Scientist: The target is CoA pyrophosphatase from a Myxococcales bacterium.

Target sequence: MRNYHRESPVSEAVKATATPAAVLIPIVLYPERLHVLLTRRHEDISYPGQICFPGGRSDPEDLDAIATALREAHEEIDLPPEQVQVLGSLGHYYTQSGFCITPVVGLVTPPFELTPSPGEVVEILEVPLASLTQADSYRISRTDKERGEAFYALEHGNLRLNGPTVCLAMGFYEALAETYHALQR

Starting minibinder: MSFIMFKENYSPSEEFFLWKLFVVFLEDEKEVIKVAKKQSKKIYKRYGVDDKELKKLIKELEKALGNKKKFFEVKVKIVEVVSKIQKKLE

A model of the two together, with the target as the first chain:
């Protein structure tokens, strides 16, 4: 398993102590073009003003990463869990900040009514899924030659992603690409 | 489930996830039909499940070839039926 979107390689010891987290990758089923839901974070919380997938830390009562992703999406954007058809989860993304993020892929069928959680989410974005699945939208924004790391960003039209969000989007794009190659064989 | 990499064998949950992913995200309608037929045959051989609704939807998918809106509607129904089959087998 290659991990193209880590800030740096992480040891098994770091993996063992990472704080569990999950995000929902919520794909909206518009017949003409699939979209994905994203959030813009409030300026008064961590990662202020950044665009990210709905998600957060696991709570002790969450049964699994799927439960975490659905609970956080419900809290942050008022997306009811029953409106999400979960397809499955992608592999873990370990950050140097000590998180283990499990991305959960889910389908959301219109119509729905979403509400940003005051103080947490400023804006809910619906962006075309194609914005995340164009290889030339991803670029290396910075390198750390001492650690042999590349840091990625996504730029597509007005959409700009960096940090953990771009890593998660890149992982989803890679999953689609690997799936396509498996079919050709 | 970790990243989907080159593998000889996939677990049942990985296979259902990959199938649903293929049906939803593939743009080539002929490839979608090919995947749906292959996976329907695999479900029957592997689990003994002969789902009449799935077979009907695959025929509808073939009839909808070239009709983008109808083809999409049938794809979504196929994903729903596949999810129901998966839940019954758990």
């Amino acid at each position: 398993m290659r991990n193209y979107h880590r800030e740096s390689p992480v040891s098994e010891a770091v993996k063992a102590t990472a704080t569990p987290a999950a995000v929902l990758i919520p794909i909206v089923l518009y017949p003409e073009r699939l979209h994905v839901l994203l959030t813009r974070r409030h300026e008064d919380i961590s990662y202020p003003g950044q665009i990210c997938f709905p998600g957060g830390r696991s709570d002790p009562e969450d049964l699994d990463a799927i439960a975490t992703a659905l609970r956080e999406a419900h809290e942050e954007i008022d997306l009811p869990p029953e409106q999400v058809q979960v397809l499955g989860s992608l592999g873990h993304y370990y950050t140097q900040s000590g998180f283990c993020i499990t991305p959960v892929v889910g389908l959301v069928t219109p119509p729905f009514e979403l509400t940003p959680s005051p103080g947490e989410v400023v804006e809910i974005l619906e962006v075309p899924l194609a914005s995340l699945t164009q290889a030339d939208s991803y670029r290396i924004s910075r390198t750390d030659k001492e650690r042999g790391e590349a840091f990625y960003a996504l730029e597509h039209g007005n959409l700009r992603l960096n940090g953990p969000t771009v890593c998660l989007a890149m992982g989803f794009y890679e999953a689609l690409a690997e799936t396509y190659h498996a079919l050709q064989r | 489930m970790s990243f989907i990499m080159f593998k000889e064998n996939y677990s049942p949950s990985e296979e259902f996830f990959l199938w649903k992913l293929f049906v939803v995200f593939l743009e080539d309608e002929k490839e979608v039909i090919k995947v749906a037929k292959k996976q329907s045959k695999k479900i029957y051989k592997r689990y003994g499940v002969d789902d009449k609704e799935l077979k009907k939807l695959i025929k509808e998918l073939e009839k909808a070839l070239g009709n983008k809106k109808k083809f999409f509607e049938v794809k979504v129904k196929i994903v729903e039926v596949v999810s129901k089959i998966q839940k019954k087998l758990e």

Colleague: Every structure and effect here is predicted, and none rests on measured binding.

Scientist: Phe17, in the binder's first helix, lies against target Leu87, Gly88, Leu90 and Val105. Tell me what F17L does to predicted affinity.

Colleague: Leaves it about unchanged, so the starting design remains the current lead. Leucine keeps those partners and adds Ser89 as the binder shifts. This patch apparently accepts a large hydrophobic side chain without needing a ring.

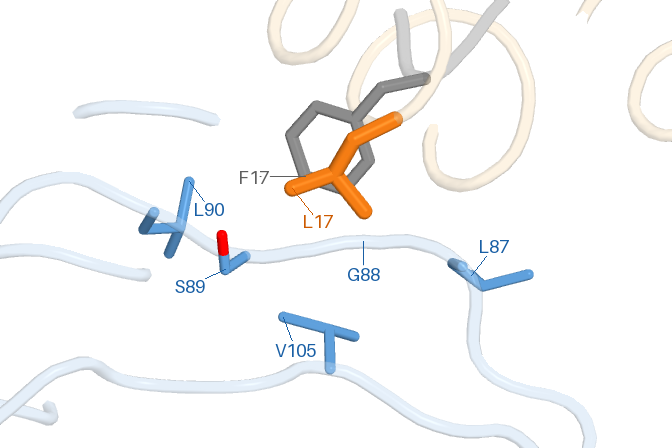
F17L beside target Leu87, Gly88, Ser89, Leu90 and Val105, with the old side chain gray, the new one orange and target residues blue. The close-ups each come from a single predicted structure, whose polar contacts are dashed; a bond that most other predictions lack is treated as absent in the text.

Scientist: Binder Met1 grazes target Ser89, Leu90 and Gly91, while Phe25, in the first helix, nestles among target Ile27, Leu34, Leu129, Phe172 and Leu176. Describe the change in predicted affinity from M1V with F25L.

Colleague: It holds steady, and neither is kept. The binder shifts, and Val1 just brushes target Arg6. Leu25 gives up only Leu34, so it probably still fills enough of that hydrophobic pocket.

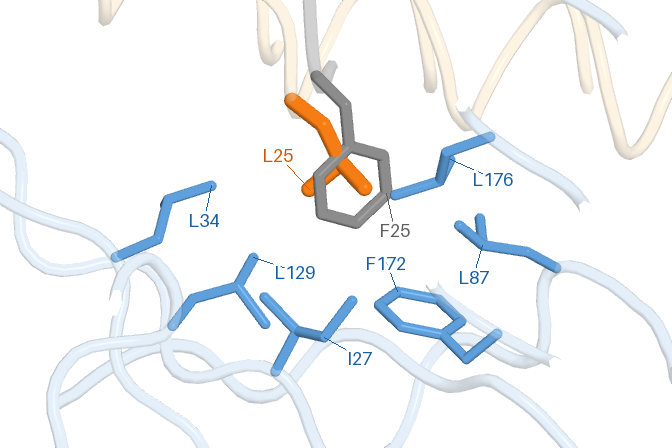
F25L among target Ile27, Leu34, Leu87, Leu129, Phe172 and Leu176.

Scientist: Leu26, in the loop after the binder's first helix, rests on target Leu183. What's the verdict on L26F?

Colleague: Favourable: predicted binding improves, and this becomes the current lead. Phe26 only skims target Tyr180. Elsewhere, a backbone hydrogen bond forms between binder Lys7 and target Arg185, while the one between binder Ser83 and target Gln85 disappears. These contacts don't clearly explain the gain.

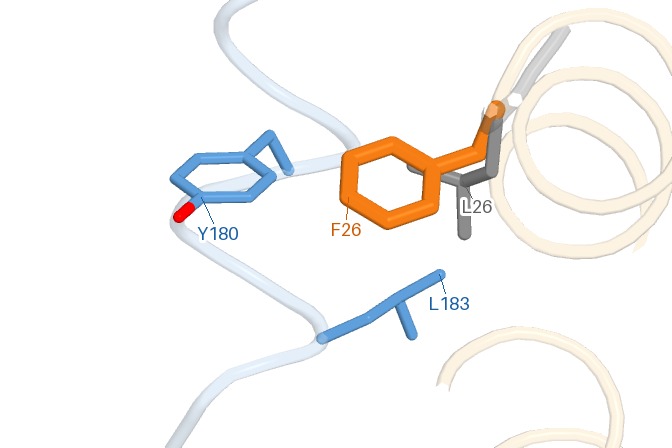
L26F near target Tyr180 and Leu183.

Scientist: Binder Phe17 covers target residues 87 to 90 and Val105, and its neighbour Leu18 touches target Thr179. Tell me what F17A with L18F does to affinity.

Colleague: Lowers it, in the prediction, so both are dropped. Phe18 reaches target Glu178, Thr179 and Ala182, but Ala17 hardly reaches even Leu87. Uncovering that patch is the likely cost, though the mutations aren't separated.

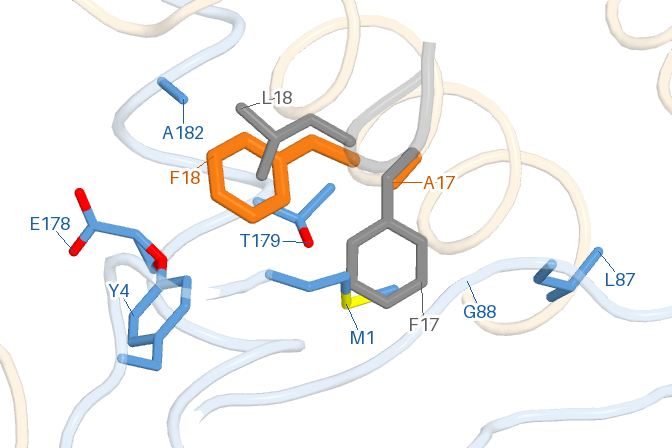
F17A and L18F with target Leu87, Gly88, Glu178, Thr179 and Ala182.

Scientist: Phe22, in the binder's first helix, sits on target Thr179 and Leu183, and Gln39, in the second, also meets Leu183. Describe the predicted effect of F22E with Q39L.

Colleague: Predicted affinity falls sharply, and the candidate is discarded. Glu22 retains only Thr179, Leu39 finds no stable partner, and the binder shifts. A carboxylate probably suits this largely nonpolar surface poorly, but losing the glutamine may contribute too.

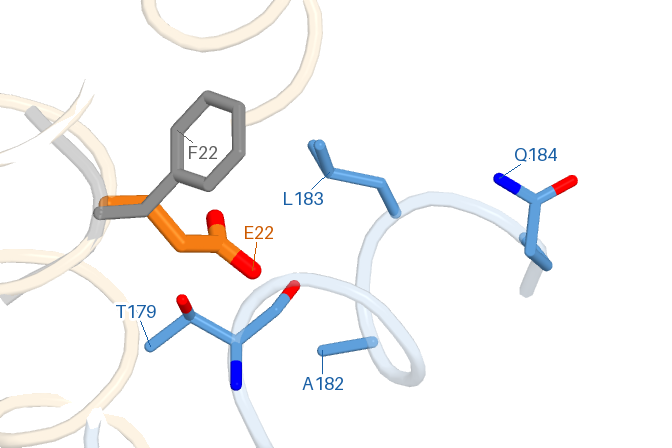
F22E beside target Thr179, Ala182, Leu183 and Gln184.

Scientist: Lys38, in the binder's second helix, lightly touches target Leu183 and Arg185. What's the verdict on K38L?

Colleague: Neutral. Predicted binding is essentially unchanged, so lysine stays. Leucine makes no lasting contact, suggesting that added hydrophobicity has little to work with at this edge.

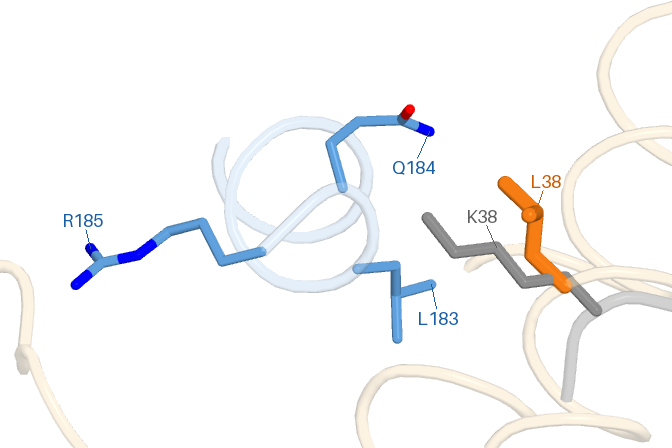
K38L near target Leu183, Gln184 and Arg185.

Scientist: Met5, in the binder's opening loop, brushes target Glu178. Tell me what M5S does to predicted affinity.

Colleague: Leaves it much the same, and it isn't adopted. Serine has no consistent partner, so methionine's glancing contact was probably worth little.

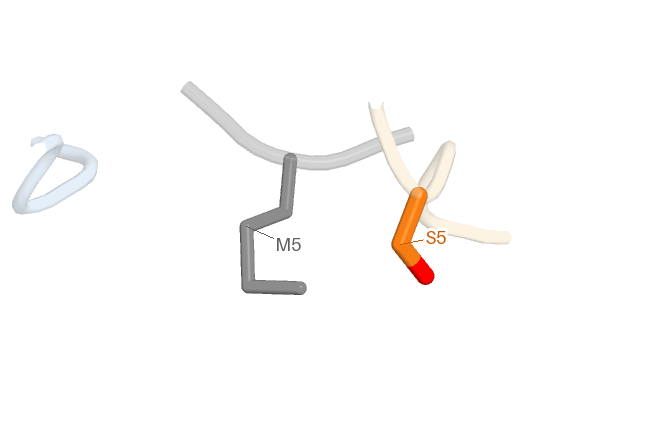
M5S, with the old binder laid onto the new pose and no target residue close enough to draw.

Scientist: Glu80, in the binder's fourth helix, just reaches target Gln85. Describe the change in predicted affinity from E80K.

Colleague: It holds steady, so glutamate stays. Lysine grazes the same residue. With such faint contact to an uncharged partner, the sign of the charge seems unimportant.

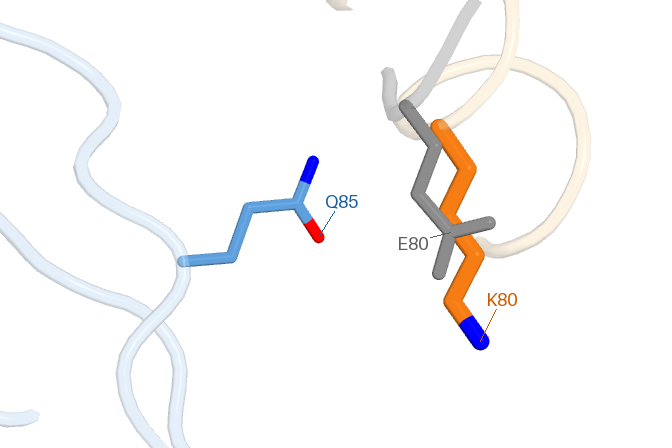
E80K beside target Gln85.

Scientist: In the current lead, binder Met1 lies on target Met170, and Leu21, in the first helix, on target Leu176 and Thr179. What's the verdict on M1F with L21F?

Colleague: Neutral, with similar predicted binding, so neither carries forward. Phe1 adds target Tyr4 and Glu174, and Phe21 adds Val105, Phe172 and Ala175. However, binder Phe17 loses target Ser89 and Val105, so the larger ring may be redistributing the packing without improving it.

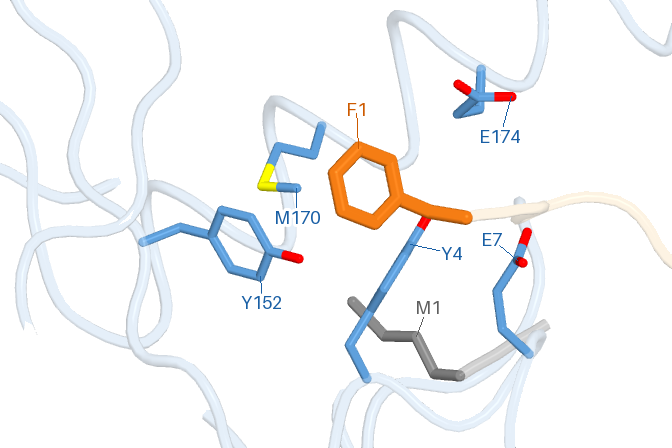
M1F near target Tyr4, Met170 and Glu174, with the old binder laid onto the new pose.

Scientist: Ile4, in the binder's opening loop, skims target Glu178, and Leu18 rests on target Thr179. Tell me what I4L with L18M does to predicted affinity.

Colleague: Raises it greatly, making this the current lead. Leu4 still only skims Glu178, while Met18 spans Thr179 and Ala182. Binder Phe26 also gains target Leu176, though binder Leu21 loses Thr179. Flexible methionine may fit the target's helix better, but neither mutation appears alone. Phe18 also reached Ala182, so that contact is no guarantee.

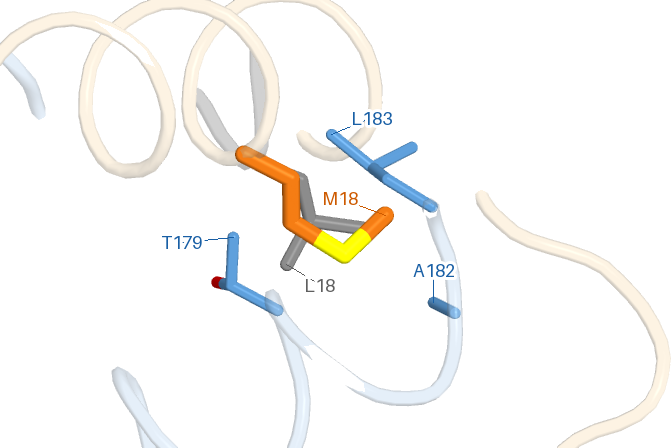
L18M beside target Thr179, Ala182 and Leu183.

Scientist: Binder Gln39 now only grazes target Leu183, as Glu80 does target Gln85. Describe the predicted effect of Q39N with E80K.

Colleague: Predicted affinity falls, and both are left behind. Each new residue keeps the same faint contact, which offers no explanation. E80K alone was neutral on the earlier lead, so suspicion falls on shortening Gln39.

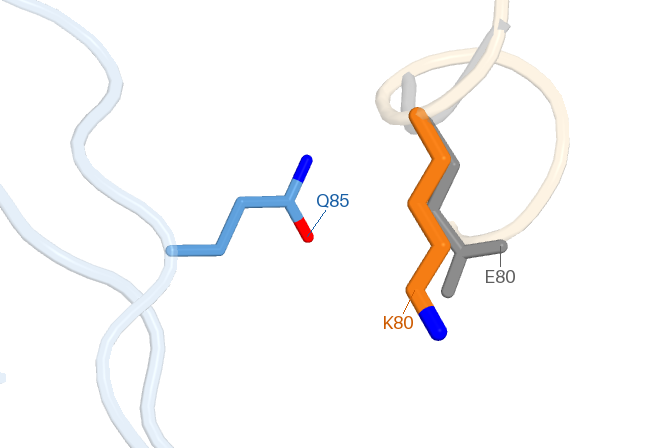
E80K next to target Gln85.

Scientist: Binder Met5 has no stable partner in the current lead. What's the verdict on M5G?

Colleague: Neutral. Expected binding hardly moves, and methionine stays. Glycine just brushes target Glu178. As with serine, this suggests the side chain here matters little.

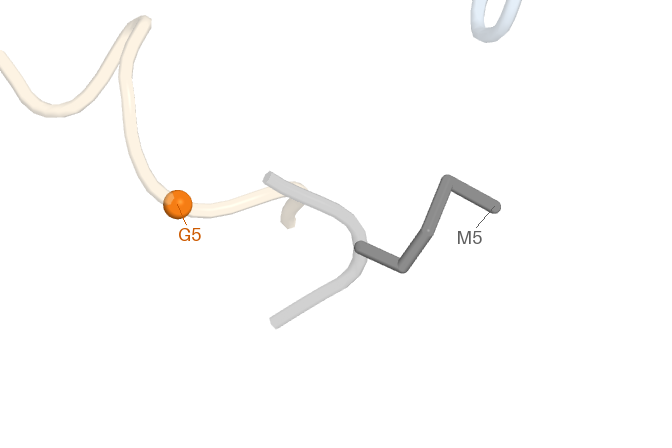
M5G, with the old binder laid onto the new pose and no target residue near enough to draw.

Scientist: Binder Phe22 now covers target Thr179, Tyr180 and Leu183, and Val76, in the fourth helix, meets target Leu29. Tell me what F22Y with V76Q does to predicted affinity.

Colleague: Leaves it about level, so the current lead stands. Tyr22 preserves the ring's packing and adds a hydrogen bond to target Gln184. Gln76 still meets Leu29, but binder Phe72 loses target Leu34. The changes may cancel, or the new bond may merely replace one to water.

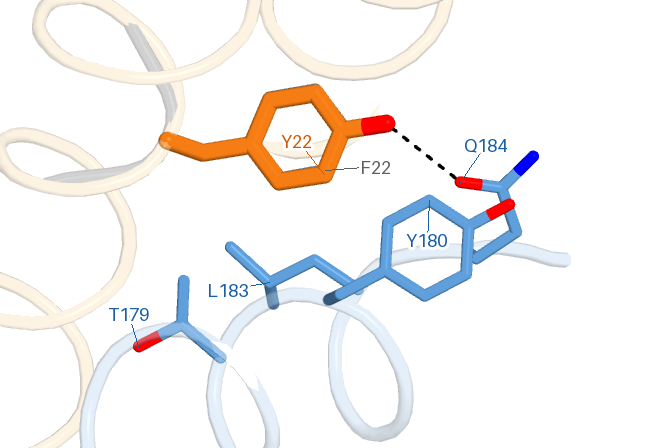
F22Y with target Thr179, Tyr180, Leu183 and Gln184.

Scientist: Lys20, in the binder's first helix, lies along target Leu87 and hydrogen-bonds to its backbone. Lys68, in the fourth, grazes target Pro31 and Glu32. Describe the predicted effect of K20I with K68W.

Colleague: Predicted affinity falls steeply, so both lysines stay. Ile20 still touches Leu87, but its side chain cannot hydrogen-bond. Trp68 settles against Pro31 and Glu32, while binder Met18 loses target Ala182 and binder Val76 loses target Leu29. The missing bond is a plausible cause, as is tryptophan's bulk.

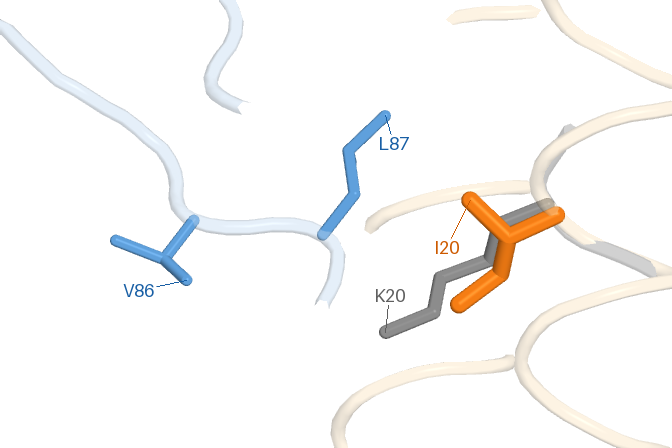
K20I beside target Val86 and Leu87.

Scientist: Phe6, in the binder's opening loop, has no regular partner, and Val24, in the first helix, contacts target Leu107. What's the verdict on F6K with V24M?

Colleague: Neutral, with predicted binding about the same, and neither is kept. Lys6 brushes target His181, and Met24 adds target Leu29, while binder Tyr10 loses its packing on target Glu178. There seems to be room for a longer side chain at 24, with no evident reward.

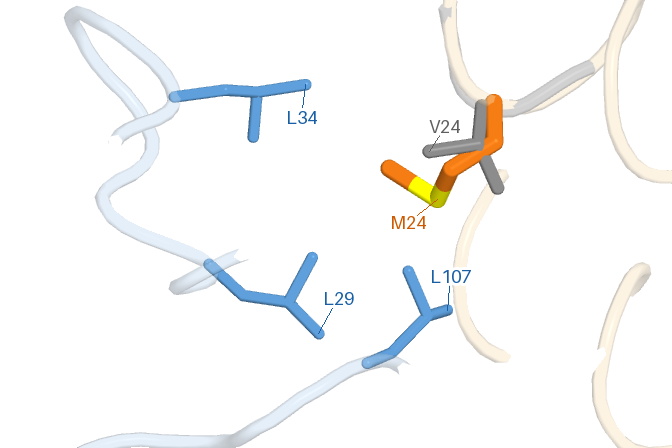
V24M among target Leu29, Leu34 and Leu107.

Scientist: Which design comes out best overall?

Colleague: The one carrying I4L, L18M and L26F. It is predicted to bind far better than the start, with a confidently modelled interface.

Final sequence: MSFLMFKENYSPSEEFFMWKLFVVFFEDEKEVIKVAKKQSKKIYKRYGVDDKELKKLIKELEKALGNKKKFFEVKVKIVEVVSKIQKKLE

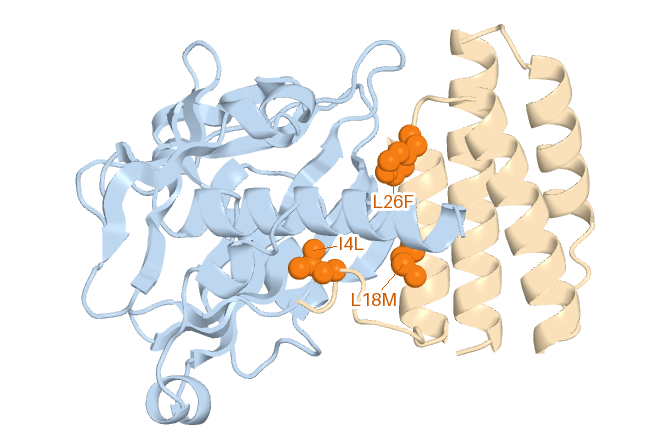
The final complex, with the target pale blue, the binder pale orange and the side chains that differ from the start as orange spheres.

Scientist: What does this target want from a binder?

Colleague: The predictions favor a hydrophobic face on the binder's first helix. Position 17 suits phenylalanine or leucine against target Leu87 to Leu90 and Val105, and 25 accepts either in the pocket around target Ile27 and Phe172. Along the target's final helix, they favor methionine at binder position 18, in a design that also has Leu4, an aromatic ring at 22 and phenylalanine at 26. Binder Leu21 and Val24 fill out that face, while Phe72 and Val76 cover the target loop around Leu29.

At the rim, they favor keeping binder Lys20, with its bond to the target backbone, and Gln39. Combinations involving alanine at 17, glutamate at 22, replacement of Gln39, or isoleucine at 20 with tryptophan at 68 are best avoided, although each penalty comes from paired mutations. Binder positions 5, 38 and 80 look tolerant, and extra contacts alone often bring no predicted gain.